The surface covered by this binder is a hydrophobic patch with a polar, partly charged rim, built from helices, loops and a little strand. It belongs to a Pseudomonadota protein of the polyketide cyclase / dehydrase and lipid transport family, and the binder is a 72-residue helical miniprotein. All structures and binding outcomes described here come from computation, not experiment.

Target sequence: MPKVYNSIVVDAPVERVWSRIRNFHDFSWAPSLIKSCKKVGGGGGYSVGARRLLNGEFLDTLIAYSEIERRIMYSMDEGPSPVSSGEIYNYVGNLHLLPVTIDDTTFVEWSGSWESASTEAVEYMNTVYRSLLADLAAEFTSESRRSEWIDQ

Starting binder sequence: HIPTREEKIQMLIRLNFLIILQIVRAQDRRRAGRREGSPEGLAEAARLQVLIRELRREKAAVEEAIRALEAQ

Predicted structure:
């Protein structure tokens, strides 16, 4: 089973980071990669079954939501090559926030798993998640540190 | 077919995504060269740093084009 796992520390308390990302239909915290996020269907952004269309190509469904654990799990039902519905199957994404109590920061981990014979999707999804996490960290970073992060 | 404004925006969104993929790949290779630490690895990392800056300039131009089309 192919998998990806990426993590970052965000310089903000966990409740602030969670508040920013908890709405399935608000992806404005990752503007480098995500240029549109459209609600699909009638479900609200905190309810299992909510669907979103990202960049006109990624169709996701919220499959588990926990305020207590600060966890979002979703399926990616459609996507572009190399992660299209004909190339990969049963994609599950898992976004999870944990407090780093000693300095009141947030450990954010983002994993994905799916079924596929192809290895091309692994590098692709690693790249996607790294870009999304970098934007999340930049959302809460000072201007000078934000410029340093973006330039890397 | 002459692409519509919306189709042009979608093409640019896809291009922006592809540029980011290239940036992240280049960052990974740069990190590997720095970790290796040989003269060859450090020279490769320096070349990749130049490439990353060029890719970021291209991304900024693509983002500006998206904004210009959205303002129409």
């Amino acid at each position: 089973m192919p998998k990806v796992y990426n993590s970052i520390v965000v310089d903000a308390p966990v409740e602030r980071v969670w508040s920013r990302i908890r709405n399935f239909h608000d992806f404005s915290w990752a503007p480098s990669l995500i240029k549109s996020c459209k609600k699909v269907g009638g479900g609200g952004g905190y309810s299992v079954g909510a669907r979103r269309l990202l960049n006109g190509e990624f169709l996701d469904t919220l499959i588990a939501y926990s305020e207590i654990e600060r966890r979002i799990m979703y399926s990616m039902d459609e996507g572009p090559s190399p992660v299209s519905s004909g190339e990969i199957y049963n994609y599950v994404g898992n976004l999870h926030l944990l407090p780093v109590t000693i300095d009141d920061t947030t450990f954010v981990e983002w994993s994905g798993s799916w079924e596929s014979a192809s290895t091309e999707a692994v590098e692709y999804m690693n790249t996607v998640y790294r870009s999304l996490l970098a934007d999340l960290a930049a959302e809460f970073t000072s201007e000078s540190r934000r410029s340093e992060w973006i330039d890397q | 077919h002459i692409p519509t404004r919306e189709e042009k925006i979608q093409m640019l969104i896809r291009l922006n995504f592809l540029i980011i993929l290239q940036i992240v790949r280049a960052q990974d290779r740069r990190r590997a060269g720095r970790r290796e630490g040989s003269p060859e690895g450090l020279a490769e990392a320096a070349r990749l740093q130049v490439l990353i800056r060029e890719l970021r300039r291209e991304k900024a131009a693509v983002e500006e084009a998206i904004r210009a089309l959205e303002a129409q």

The binder's first helix lies across target Leu33, Phe58, Tyr124 and Val128, with Lys35, Glu57, Glu123 and Arg130 around them. Its second helix reaches target Ser32, Lys35, Ile150 and Asp151. Each variant is made from, and compared with, the best design so far, called the reference. At first this is the starting design.

The first variant is Q10L. Binder Gln10 forms a hydrogen bond with the backbone of target Asn55. Relative to the reference, Q10L makes the predicted interaction weaker. Leucine only grazes Asn55, and binder Glu63 stops packing against target Lys35. The likely cost is a hydrogen bond given up with little packing in return.

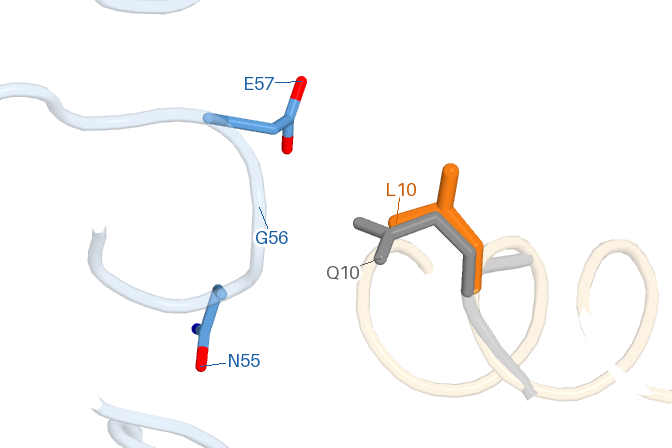
Q10L beside target Asn55, Gly56 and Glu57, with the old side chain in gray, the new one in orange and target residues in blue. Only one of the repeated predictions is pictured each time, with dashes for its possible hydrogen bonds; the description keeps to bonds found in a majority of the models.

F17W changes binder Phe17, which sits among target Leu33, Phe58, Tyr124 and Val128. Its computed effect on binding is strongly negative. The variant cannot be placed reliably on the target, so its contacts are unknown. The larger indole may disturb a fit that suits a phenyl ring.

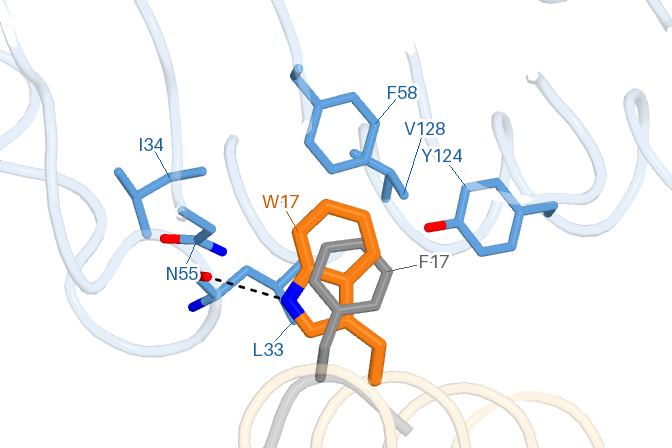
F17W with target Leu33, Ile34, Asn55, Phe58, Tyr124 and Val128.

F17V+L21I alters Phe17 together with Leu21, one helical turn along, which rests on target Tyr124 and Thr127. Introduced into the binder, the pair gives a predicted affinity that is severely compromised. No dependable binding mode emerges. Valine probably underfills the patch, and both new residues are beta-branched and less suited to a helix than leucine, but their effects cannot be separated.

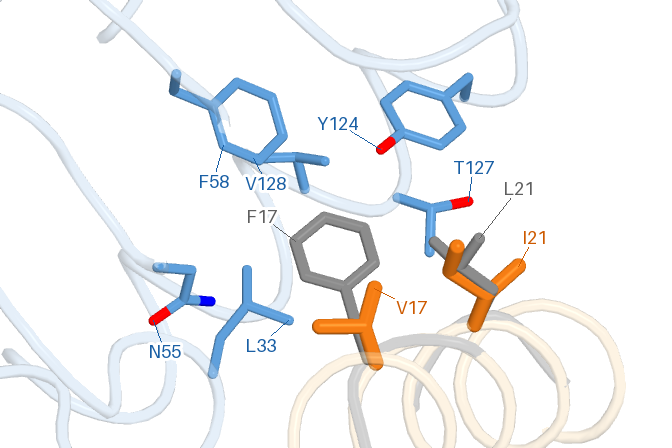
F17V+L21I overlaid on the reference pose, with target Leu33, Asn55, Phe58, Tyr124, Thr127 and Val128.

Here Q10Y+I13Q is examined. Binder Gln10 bonds to the target's Asn55 backbone, while Ile13 lies against Lys35 and Asn55. Modelled binding is greatly diminished, and the position of the binder becomes uncertain. An amide may be a poor replacement for the compact hydrocarbon of Ile13, although this variant alone cannot assign the loss to either substitution.

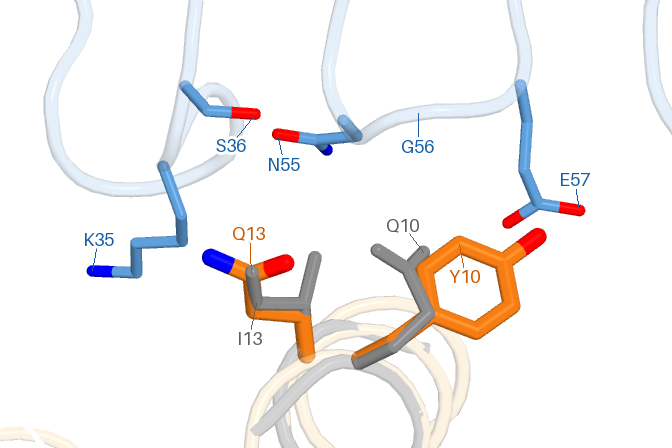
Q10Y+I13Q overlaid on the reference pose, with target Lys35, Ser36, Asn55, Gly56 and Glu57.

R30K replaces a binder arginine that just brushes Asp151 and Gln152 at the target's C-terminus. It makes the predicted interaction neither stronger nor weaker, and the reference is kept. The lysine finds no lasting partner, and binder Arg56 loses its hydrogen bond to the backbone of target Ile150. These peripheral contacts appear to contribute little.

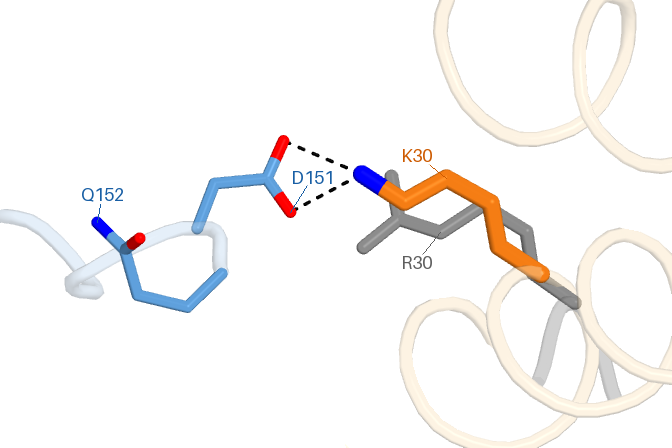
R30K near target Asp151 and Gln152.

N16S+F17Y changes binder Asn16, which bonds to the backbone of target Ser32, and its neighbor Phe17 in the hydrophobic patch. The computed effect on binding is sharply negative, with no trustworthy model of the complex. Serine may be too short to reach Ser32, and tyrosine may bring a hydroxyl into nonpolar surroundings. Either or both could be responsible.

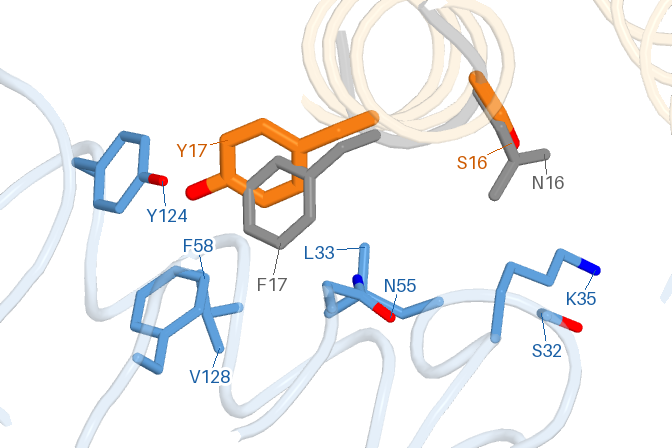
N16S+F17Y overlaid on the reference pose, with target Ser32, Leu33, Lys35, Asn55, Phe58, Tyr124 and Val128.

M11L concerns binder Met11, which lies in the first helix but has no persistent contact with the target. It gives a predicted affinity that is conserved, and it is not carried forward. Leucine also stays clear of the target, so exchanging one helix-friendly hydrophobic residue for another probably leaves the interface undisturbed.

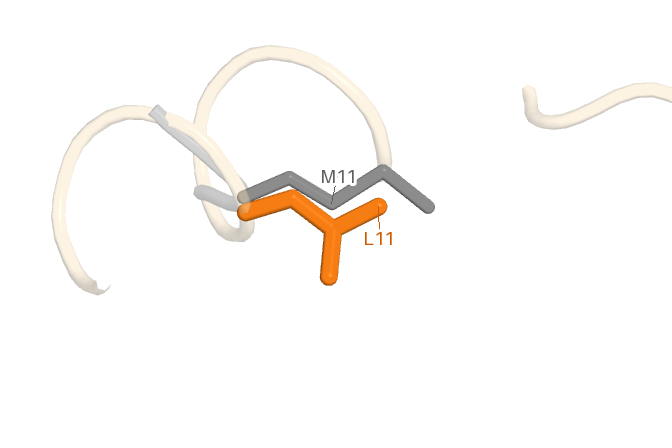
M11L, with no target residue near enough to be drawn.

Next comes R14Y, at a binder arginine that forms a salt bridge with target Glu57. Modelled binding is diminished by it. Tyrosine makes only glancing contact with the glutamate. A neutral ring cannot pair with a carboxylate as arginine does, which probably explains the loss.

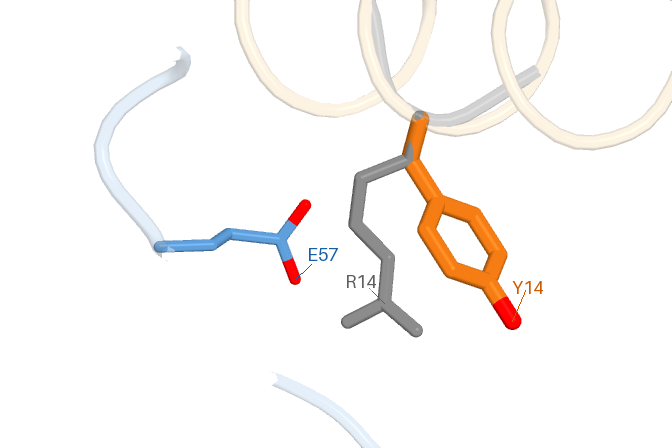
R14Y beside target Glu57.

Q10I+Q27M replaces glutamines at opposite ends of the binder's contact face. Gln10 bonds to the backbone of target Asn55, and Gln27 lies against Gln152 and bonds to its backbone. Relative to the reference, the pair makes the predicted interaction much weaker. No reliable arrangement is found. Neither new side chain can keep the old hydrogen bond, so both ends of the helix may lose their hold, in unknown proportions.

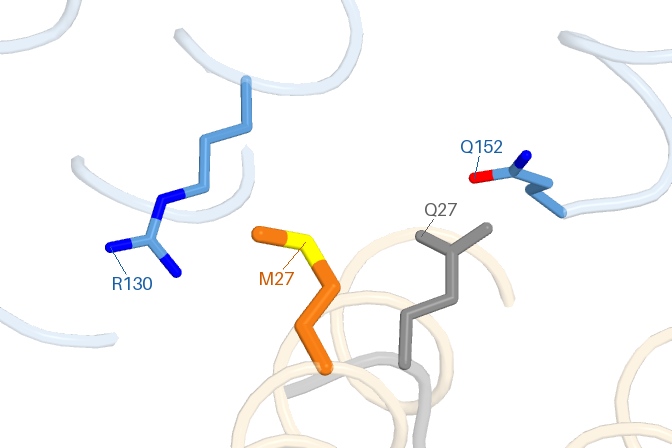
Q27M overlaid on the reference pose, with target Arg130 and Gln152.

N16D+D28E changes binder Asn16, with its hydrogen bond to the target's Ser32 backbone, and Asp28, which forms a salt bridge with Arg130. The computed effect on binding is positive, and this variant becomes the reference. Asp16 gives up the Ser32 bond to lie against target Lys35 and pair with its charge. Glu28 keeps the bridge to Arg130 and also packs along that side chain. Binder Leu21 now reaches target Val128, and Val24 shifts from Arg130 to Ser131.

A new acid is plausibly welcome beside target Lys35, which has the binder's own positive Lys59 close by, and the extra methylene of glutamate may ease the reach to Arg130. The credit belongs to the pair, since neither substitution is tried alone.

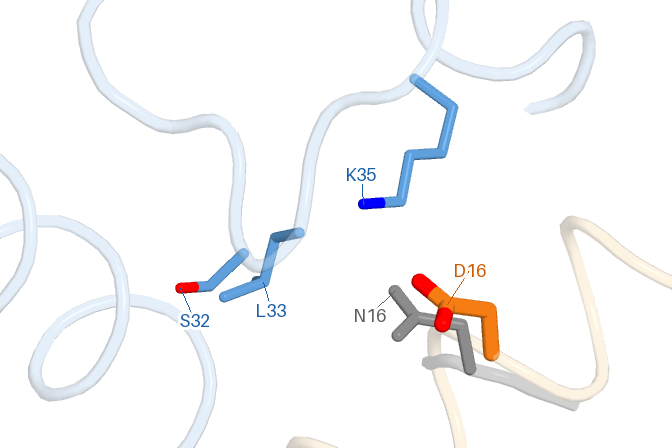
N16D with target Ser32, Leu33 and Lys35.

I13L exchanges binder Ile13, lying against target Lys35 and Asn55, for its isomer. Introduced into the new reference, it gives a predicted affinity that is badly compromised. Leucine touches the same residues, so the contacts do not explain the result. The position of the branch in the side chain may matter for a close fit.

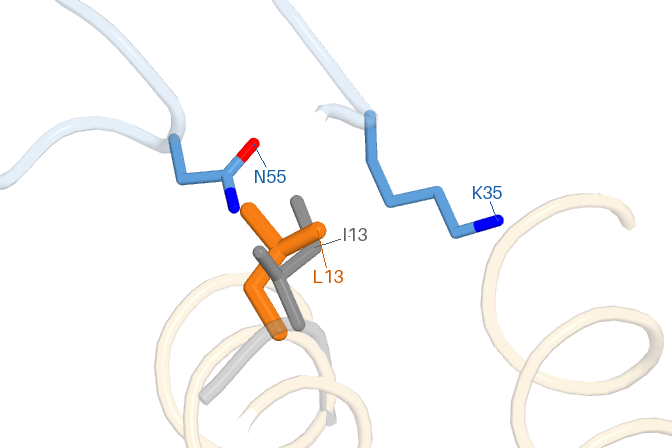
I13L with target Lys35 and Asn55.

Here F17W+R56Y is examined. Binder Phe17 occupies the hydrophobic patch, and Arg56, on the second helix, forms a salt bridge with target Asp151. Modelled binding is greatly diminished. Trp17 keeps the phenylalanine's partners and adds a hydrogen bond to target Tyr124, while Tyr56 rests on Ile150 without the salt bridge. F17W alone is also unfavorable in the starting design, so tryptophan is a likely contributor, though the lost charge pair may matter too. An added hydrogen bond does not guarantee a better design.

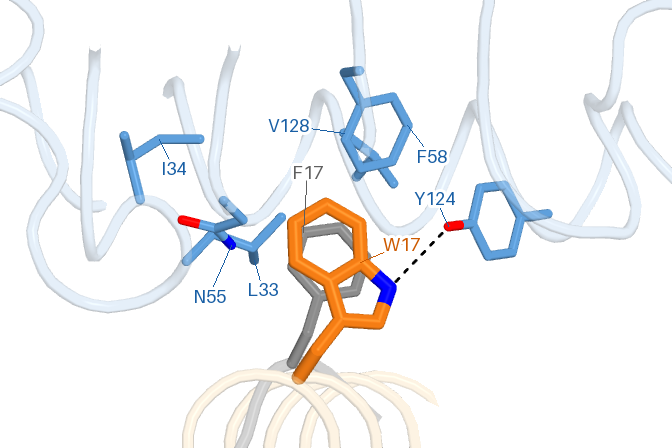
F17W with target Leu33, Ile34, Asn55, Phe58, Tyr124 and Val128.

Q10R+R25Y alters binder Gln10, bonded to the target's Asn55 backbone, and Arg25, paired with Glu123. Relative to the reference, it makes the predicted interaction far weaker. Arg10 merely skims target Gly56, Tyr25 hardly reaches Glu123 and Thr127, and binder Glu63 no longer packs against Lys35. Trading both a hydrogen bond and a salt bridge for marginal contacts probably accounts for the decline.

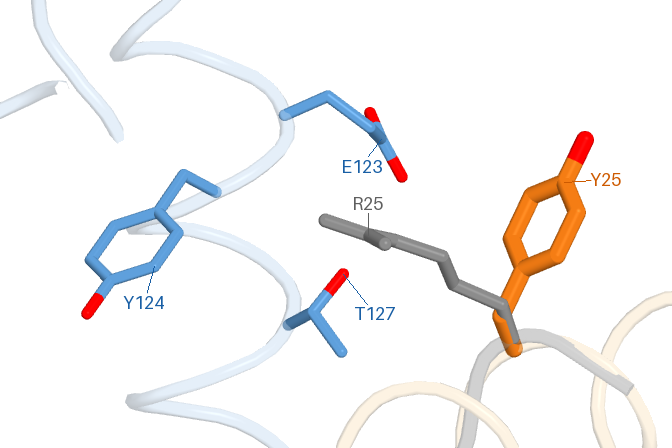
R25Y with target Glu123, Tyr124 and Thr127.

I20Q replaces binder Ile20, which rests on target Ser32 and Leu33. Its computed effect on binding is positive, and it joins N16D and D28E in the reference. Glutamine preserves the packing and adds a hydrogen bond to target Ser131, while binder Leu21 gains contact with Leu33. The position borders the hydrophobic patch, so it likely suits a side chain with a nonpolar stem and a polar tip.

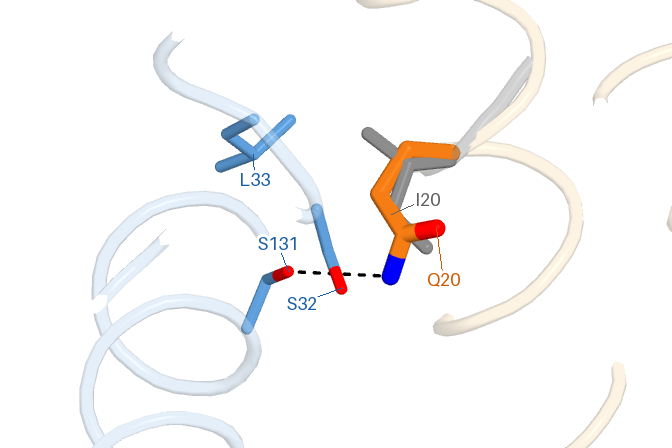
I20Q with target Ser32, Leu33 and Ser131.

Q10K+F17I again changes the binder's link to the Asn55 backbone and its ring in the hydrophobic patch. The pair gives a predicted affinity that is compromised. Lys10 has no stable partner. Ile17 keeps target Leu33 but meets Lys35 and Asn55 in place of Phe58, Tyr124 and Val128. Packing also lapses between binder Ile13 and Asn55, Leu21 and Val128, and Glu63 and Lys35, although Glu28 regains packing against Arg130. The emptier patch and the missing hydrogen bond may both contribute.

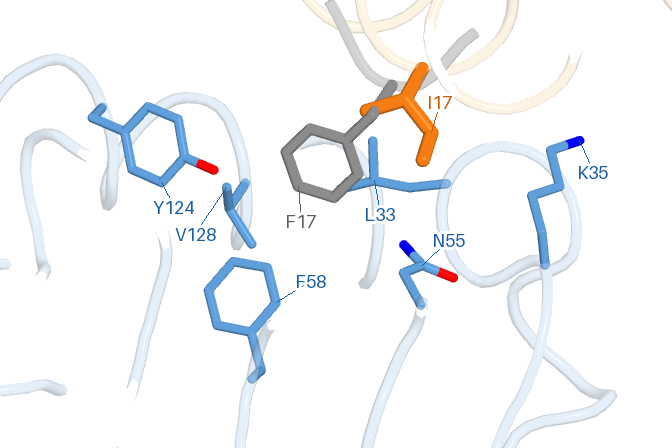
F17I with target Leu33, Lys35, Asn55, Phe58, Tyr124 and Val128.

Here Q10Y is examined on its own, replacing the binder glutamine that bonds to the backbone of target Asn55. Modelled binding is essentially unaffected, and the reference stands. The ring lies against target Asn55 and Gly56, and binder Glu28 packs against Arg130. Packing by tyrosine seems to repay the lost hydrogen bond, as leucine's slight contact does not. This points toward I13Q as the harmful half of Q10Y+I13Q, though that pair was made from a different reference.

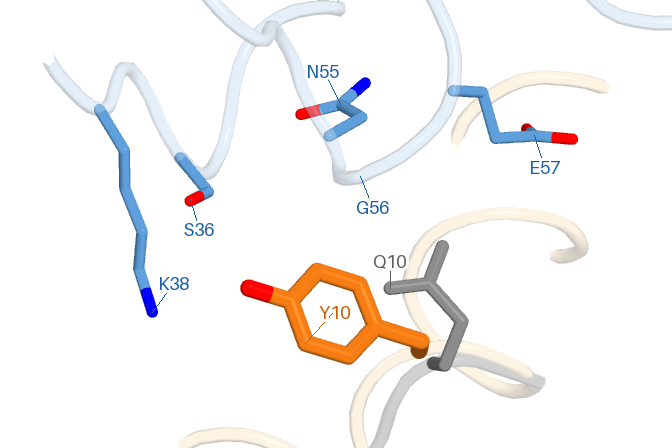
Q10Y with target Ser36, Lys38, Asn55, Gly56 and Glu57.

The best design overall carries N16D+I20Q+D28E. It is predicted to bind far better than the starting design, and its interface is modelled with confidence.

Final binder sequence: HIPTREEKIQMLIRLDFLIQLQIVRAQERRRAGRREGSPEGLAEAARLQVLIRELRREKAAVEEAIRALEAQ

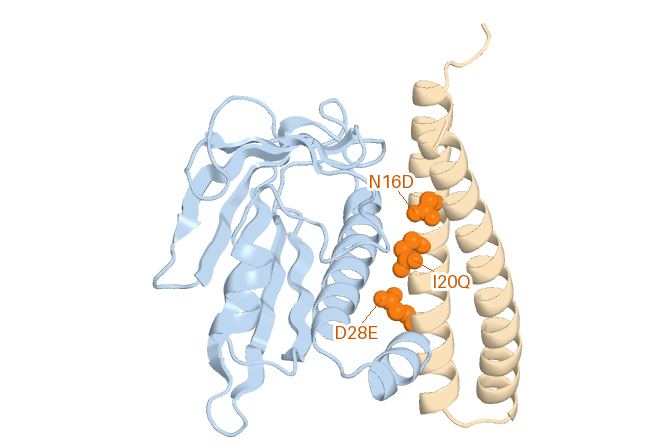
The final complex, with the target in pale blue, the binder in pale orange and the side chains that differ from the start as orange spheres.

Against this target, the predictions favor a helix with a closely fitted hydrophobic center. Binder Phe17 fills the patch of target Leu33, Phe58, Tyr124 and Val128, and every variant that replaces it fares worse, although only tryptophan is tried alone. Leu21 and Val24 extend the packing along the target's helix. Position 13, against target Lys35 and Asn55, prefers isoleucine even to leucine.

Around this center, the predictions favor polar side chains matched to a partner. Binder Gln20 packs while bonding to target Ser131. Acids at binder positions 16 and 28, favored as a pair, meet target Lys35 and Arg130, and Glu63 also pairs with Lys35. Binder arginines at 14, 25 and 56 meet target Glu57, Glu123 and Asp151, with the clearest evidence for Arg14. Position 10 accepts glutamine for its hydrogen bond or tyrosine for its packing, while positions 11 and 30 tolerate the conservative changes tried. The changes to avoid, on these predictions, are reshaping Phe17 or Ile13, replacing the salt-bridging arginines with tyrosine, and giving up a backbone hydrogen bond at position 10 without gaining contact in return.